Shaping a minibinder for a Lokiarchaeota peptidase S74 domain-containing protein

A proline flanked by aromatic residues marks the binding site on this target, a peptidase S74 domain-containing protein from Candidatus Lokiarchaeota archaeon. The site runs across several strands, their loops and a long helix.

The target sequence is: MVNNQSFIERTFRCNICNKTHIVKLNKSLIEGRTKFPFPYVFLHDKIHESNYDELLTILYIDKNLQIRHSEVQVMDYDSIFSKEQVVAMMRPLLEEINILRTEVESLKTQLISLKKK

The starting design, a minibinder of 92 residues in three helices, is: SNNEKLIKKLQKKISAASAKYLAKLQAMIDKIVASGKNSDDEVDEVEREYEVQVQLFELMVNAKSAKRFFALYKVLSKRMDKQEAKLKKMLS

Modelled complex:
């Protein structure tokens, strides 16, 4: 059985590092996709600076595994959080889920009422 | 140590909550597609952002440090707000 683990090297320009970087893209990334370009998200290291930080990178990859666009951003690592701060940061995600669940139940109730007429 | 236990607990909660949240976002996108009122480029943009968020949640759930976990959450939170606002506008 042939192993379908094959890679192609591509380059992208990082305006934060002010350098061109090499990334290995698995050719399987395009399998089953019908819409391009698609995002590929990972963390890459700053090579240019003495203070070694990770950068969040989003590559937009076409059907030929070419990189059409990249977004690179510095992540904010400066925070130390209390338990209360962590809960507050997570609350919007949990609340959005609850709001959507409540909206579904309200619509189901309205539909039942309309069918009785 | 306590922070590590808190992070692991939050990662379990995020894994479960993210699946439900992403399913709701997908449902909103499905309604937008079905409406036929938006250009292919507009639909493609929101679908690409959805996939970015899927991958950001995965990085966050697998983060090995509290610093990385919270840094990823800050990025994700801003993107969630922007995406939700855009999807709601497209549905209105």
């Amino acid at each position: 059985m042939v192993n379908n683990q094959s890679f192609i090297e591509r380059t992208f320009r990082c305006n934060i590092c002010n350098k061109t970087h090499i990334v290995k893209l698995n050719k399987s990334l395009i399998e089953g996709r019908t819409k391009f370009p698609f995002p590929y998200v990972f963390l890459h290291d700053k090579i240019h600076e003495s203070n070694y930080d990770e950068l969040l990178t989003i590559l937009y990859i076409d059907k030929n595994l070419q990189i059409r666009h990249s977004e690179v951003q510095v992540m904010d690592y400066d925070s130390i959080f209390s338990k209360e701060q962590v809960v507050a940061m997570m609350r919007p995600l949990l609340e959005e889920i609850n709001i959507l669940r409540t909206e579904v139940e309200s619509l189901k109730t309205q539909l039942i009422s309309l069918k009785k007429k | 140590s306590n922070n590590e236990k808190l992070i692991k607990k939050l990662q379990k909660k995020i894994s479960a909550a993210s699946a439900k949240y992403l399913a709701k976002l997908q449902a909103m996108i499905d309604k937008i597609v079905a409406s036929g009122k938006n250009s292919d480029d507009e639909v493609d943009e929101v679908e690409r952002e959805y996939e970015v968020q899927v991958q950001l949640f995965e990085l966050m759930v697998n983060a090995k440090s509290a610093k990385r976990f919270f840094a990823l959450y800050k990025v994700l939170s801003k993107r969630m707000d922007k995406q939700e606002a855009k999807l709601k506008k497209m549905l209105s």

All structures and outcomes here come from computation, not from experiment. Each variant is compared with the baseline, meaning the best design so far.

Does K24→R/M60→D reduce binding to the target? Yes, it is predicted to. Binder position 24, in helix 1, makes no lasting contact as either lysine or arginine. In helix 2, M60 rests against target M90, whereas aspartate does not, and binder Y73 also loses its hold on target M89. A charge facing this greasy helix is the likelier culprit, though the swaps are not tested separately.

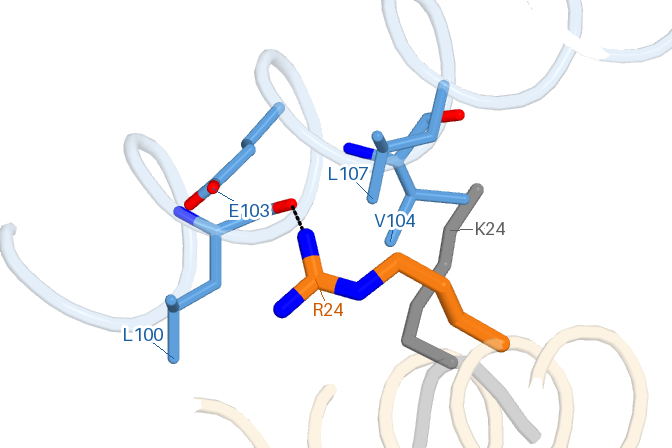
The K24→R swap, with the old side chain in gray, the new one in orange, and target L100, E103, V104 and L107 in blue. These views use one predicted model apiece and draw its polar contacts as dashes; the description keeps to bonds found in a majority of the models.

If we make R79→M, do we lose affinity? No, predicted affinity is kept. In binder helix 3, R79 forms a salt bridge with target E71, while methionine finds no stable partner. Binder V52 picks up target V41. The bridge appears dispensable, but with no overall gain the starting design remains the baseline.

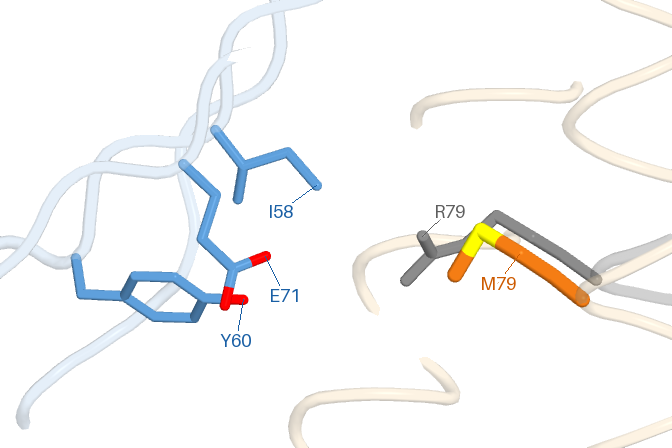
The R79→M swap beside target I58, Y60 and E71.

Does L59→N improve complementarity at the interface? No, modelled binding worsens. Binder L59, in helix 2, only grazes target V41, F42 and L56, and asparagine grazes V41 alone. Contacts elsewhere are both gained and lost. Even at the edge of this hydrophobic patch, a polar amide may be a poor substitute for leucine.

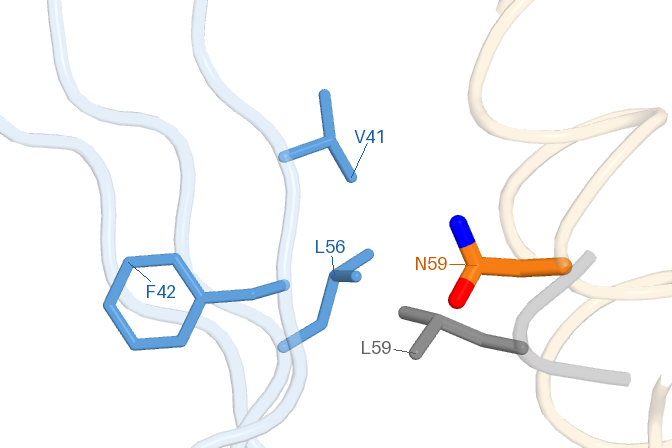
The L59→N swap beside target V41, F42 and L56.

Does the R48→L/R68→K variant weaken or strengthen the association? It is predicted to do neither. In binder helix 2, leucine at 48 trades target P37 and Y60 for F38. In helix 3, lysine at 68 preserves both the packing against target L43 and the salt bridge to E54, as suits another long, positive side chain. Neither swap is kept.

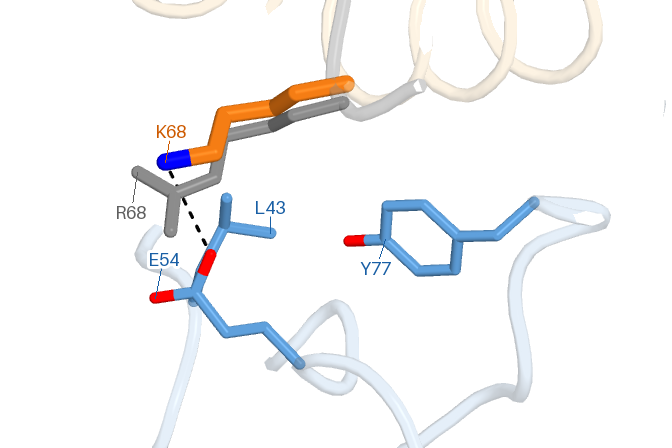
The R68→K swap with target L43, E54 and Y77.

Does the R79→N variant lose affinity for the target? No, computed affinity is preserved. The salt bridge to target E71 disappears again, and asparagine puts nothing in its place, while some packing rearranges elsewhere. Since a greasy and a polar replacement are both tolerated, that bridge probably contributes little. The baseline stands.

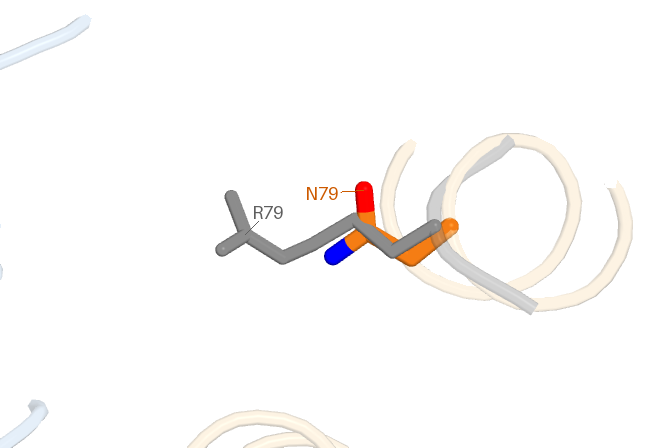
The R79→N swap, with the old binder laid onto the new pose and no target residue near enough to draw.

Would R68→N/E84→N bind less well than the baseline? No, it is expected to bind better, and both helix 3 swaps are carried forward. Binder N68 gives up arginine's packing on target L43 and its salt bridge, and instead hydrogen-bonds to target E54 and Y77. N84 has no lasting contact, but removes a negative charge close to target E96. Among other shifts, binder K67 pairs with target D53 and binder L59 settles onto target V41. Either the hydrogen bonds or the relief of repulsion could explain the gain.

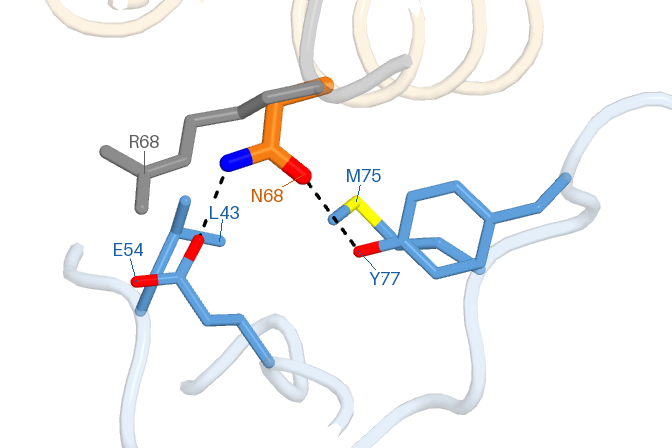
The R68→N swap with target L43, E54, M75 and Y77, the old binder overlaid on the new pose.

Does N3→R/E51→R reduce binding? Yes, predicted binding falls. Binder R3, in a loop, gains a hydrogen bond to the backbone of target F81. In helix 2, R51 still lies against target P39 but forfeits glutamate's salt bridge to target R33. Replacing that attraction with a like charge plausibly outweighs the new bond.

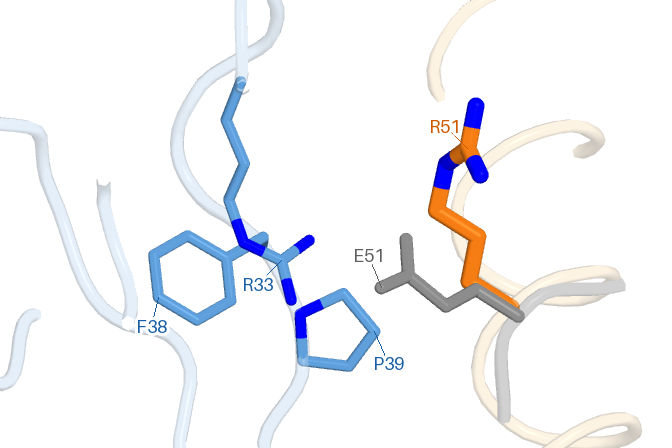
The E51→R swap near target R33, F38 and P39.

If we make Y21→K, do we lose affinity? No, we gain it in the prediction, and K21 joins the baseline. This helix 1 tyrosine touches target I97 in the starting design, but by now it has no persistent contact, and neither does lysine. The pose shifts, however: binder K13 meets target P92 and forms a salt bridge with E96, and binder I14 reaches target M89. The benefit seems indirect, arising from how helix 1 sits.

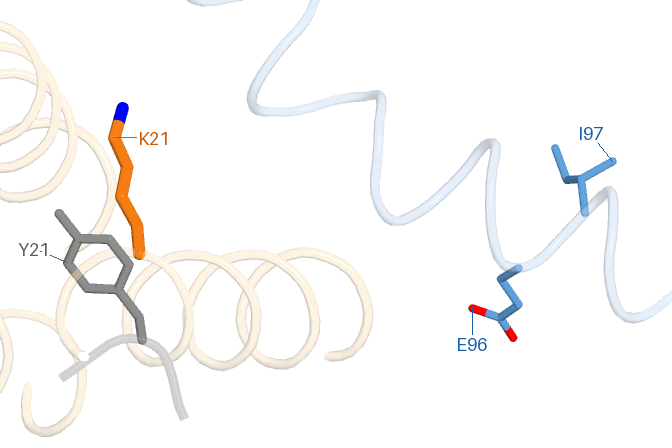
The Y21→K swap near target E96 and I97.

Does V52→I improve the fit to the target? No, modelled binding is about the same, so valine stays. In binder helix 2, isoleucine keeps target P39 and I58 and extends to Y60, while binder K13 slips off target P92. There appears to be room for an extra methyl group but little reward for it.

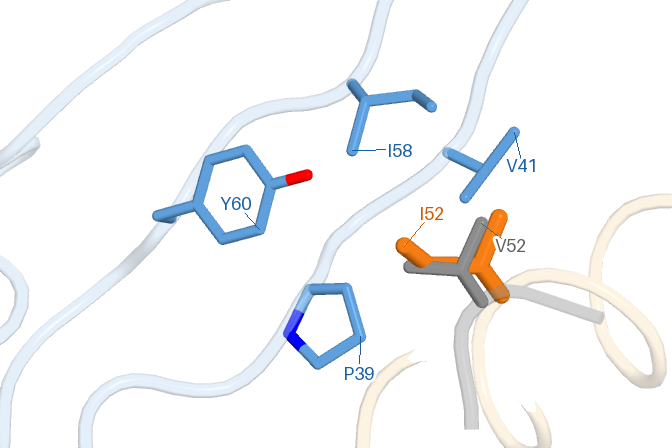
The V52→I swap among target P39, V41, I58 and Y60.

Does K13→R/V75→K weaken or strengthen the association? It is predicted to weaken it. Binder R13 keeps the salt bridge to target E96, but packs against L93 instead of P92 and E96. In helix 3, K75 retains target L56 and Q73 and adds hydrogen bonds to Q73 and the V74 backbone. Binder L56 loses target V41. The contacts do not clearly explain the decline, though a charge beside the hydrophobic patch may be costly.

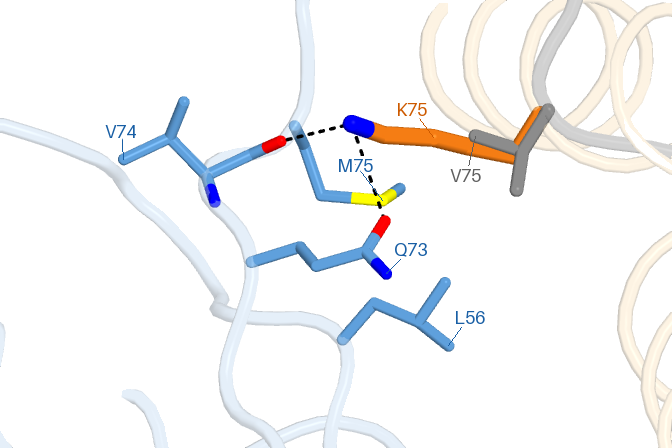
The V75→K swap with target L56, Q73, V74 and M75.

Does the L56→N variant lose affinity? Yes, computed affinity drops. The binder's L56, in helix 2, nestles against V41 and L56 of the target, whereas asparagine merely brushes the latter. The pose moves, and binder K13 and R48 lose their bonds to target E96 and the P37 backbone, respectively. This strand surface seems to need a nonpolar partner.

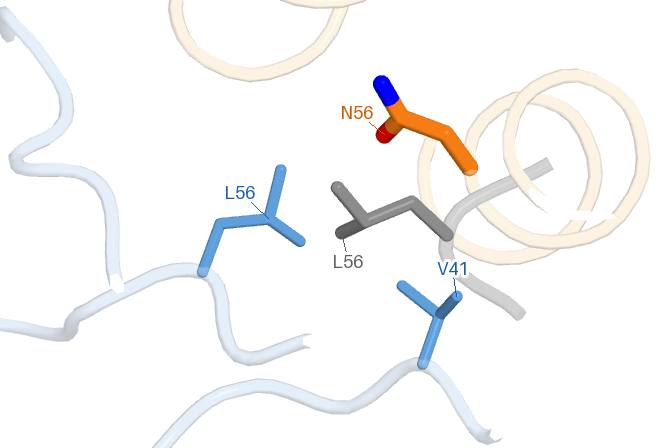
The binder's L56→N swap facing target V41 and L56.

Would L59→G/K74→E bind less well than the baseline? Yes, it is predicted to bind far less well. Glycine removes binder L59's packing on target V41 and F42 and may loosen helix 2. In helix 3, K74 lies against target D76 and F81, forms a salt bridge with D76 and hydrogen-bonds to the D78 backbone. Glutamate loses all of this and brings a negative charge to an acidic loop. Both swaps could contribute.

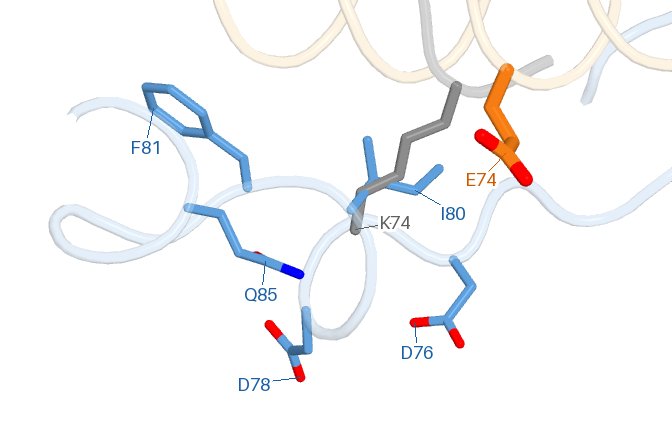
The K74→E swap near target D76, D78, I80, F81 and Q85.

Does L56→F reduce binding? Yes, modelled binding declines. Binder F56 keeps target V41 and L56 and even adds I58, but binder K13 loses its salt bridge to target E96. Taken with the asparagine result, this suggests that the position depends on leucine's size and shape as well as its greasiness.

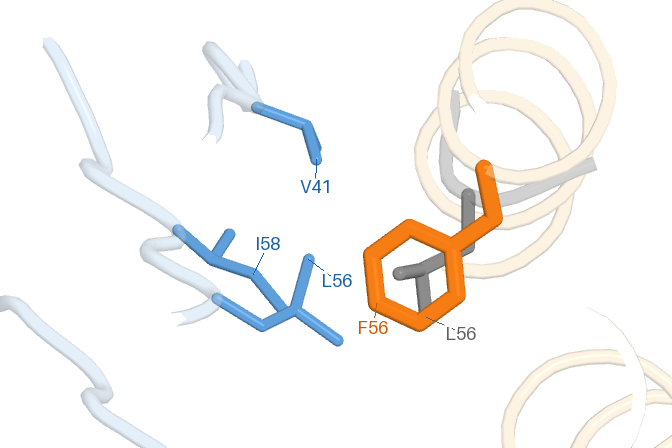
The binder's L56→F swap against target V41, L56 and I58.

If we make R79→L, do we lose affinity? No, predicted affinity holds, and the baseline is unchanged. Binder R79 now only skims target I58, Y60 and E71, and leucine has no lasting contact. As with methionine and asparagine, little seems to be at stake here.

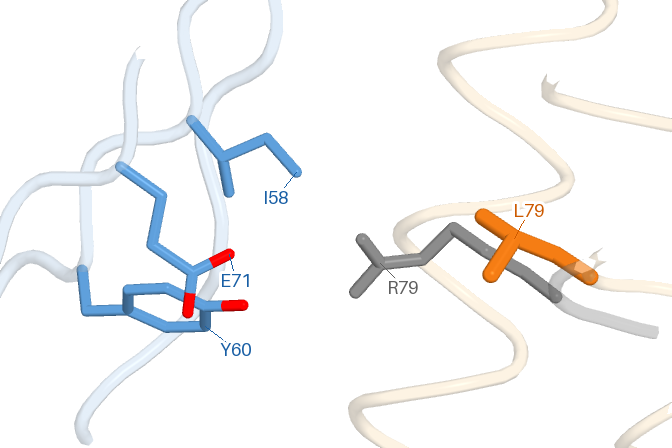
The R79→L swap beside target I58, Y60 and E71.

Does V52→L/K74→E improve complementarity? No, computed binding worsens. Binder L52 keeps target P39 and I58 and adds V41, but E74 again abandons target D76, D78 and F81. Binder K13 and I14 also lose contacts on the target helix. The charge reversal is the natural suspect, since both variants containing it fare worse, although it is never tested alone.

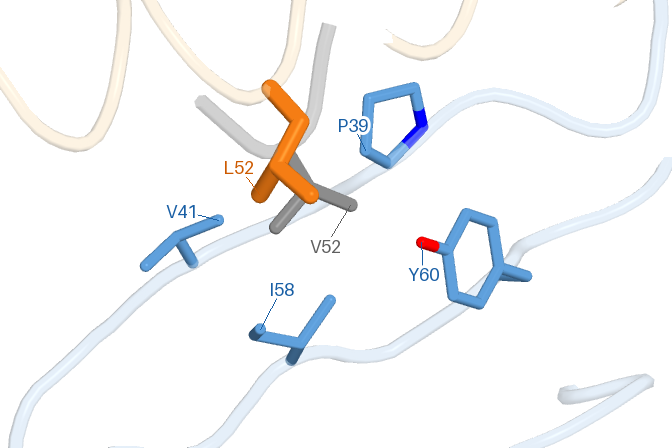
The V52→L swap among target P39, V41, I58 and Y60.

Does S18→T weaken or strengthen the association? It is predicted to strengthen it, and T18 is kept. Neither side chain at this helix 1 position holds onto the target, but the pose changes. Binder L6 gains target K83 and binder L10 gains target V86 and M89, while binder K13 leaves target P92 and E96 and binder I14 leaves target M89. Threonine may reseat the helix, though the contacts do not show how.

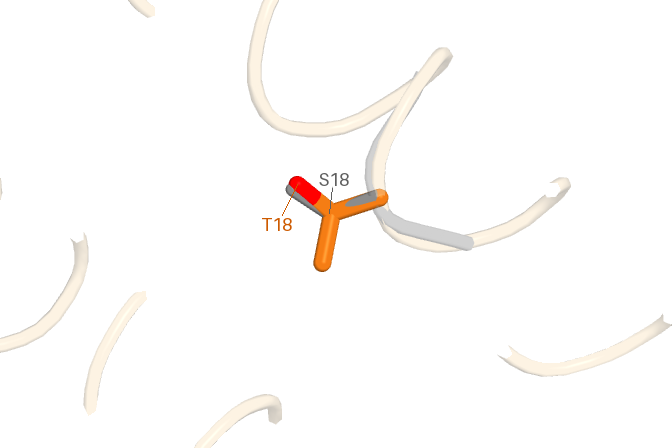
The S18→T swap, with the old binder superimposed on the new pose and no target residue close enough to show.

The best design overall combines S18→T/Y21→K/R68→N/E84→N and is predicted to bind far better than the start, with a confidently modelled interface.

Its sequence is: SNNEKLIKKLQKKISAATAKKLAKLQAMIDKIVASGKNSDDEVDEVEREYEVQVQLFELMVNAKSAKNFFALYKVLSKRMDKQNAKLKKMLS

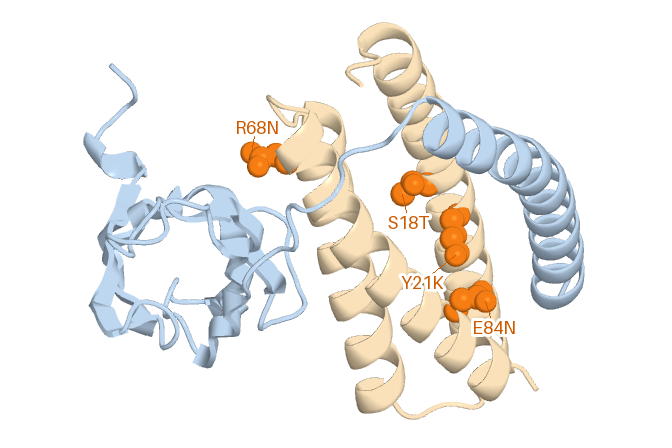
The whole final complex, with the target in pale blue, the binder in pale orange and the side chains that differ from the start as orange spheres.

The predictions favor a binder that covers the target's hydrophobic strands with aliphatic side chains: leucines at binder positions 56 and 59 over target V41, F42 and L56, and valine or isoleucine at 52 against target P39 and I58. Binder Q55, never varied, bonds to the strand backbone. Around this patch they favor matched polar groups, with binder E51 facing target R33, binder K74 facing target D76, and binder N68 bonding to target E54 in a design that also has a neutral residue at 84. Position 79 tolerates varied side chains.

Binder helix 1 lies along the target's long helix from K83 to L114, with binder L6, L10, I14 and A17 against its greasy face. Threonine at 18 and lysine at 21 are favored, apparently for how they position that helix. The predictions argue against asparagine at 56 or 59 and phenylalanine at 56. Less certainly, because these swaps come in pairs, they also argue against glycine at 59, aspartate at 60, lysine at 75 and reversed charges at 51 or 74.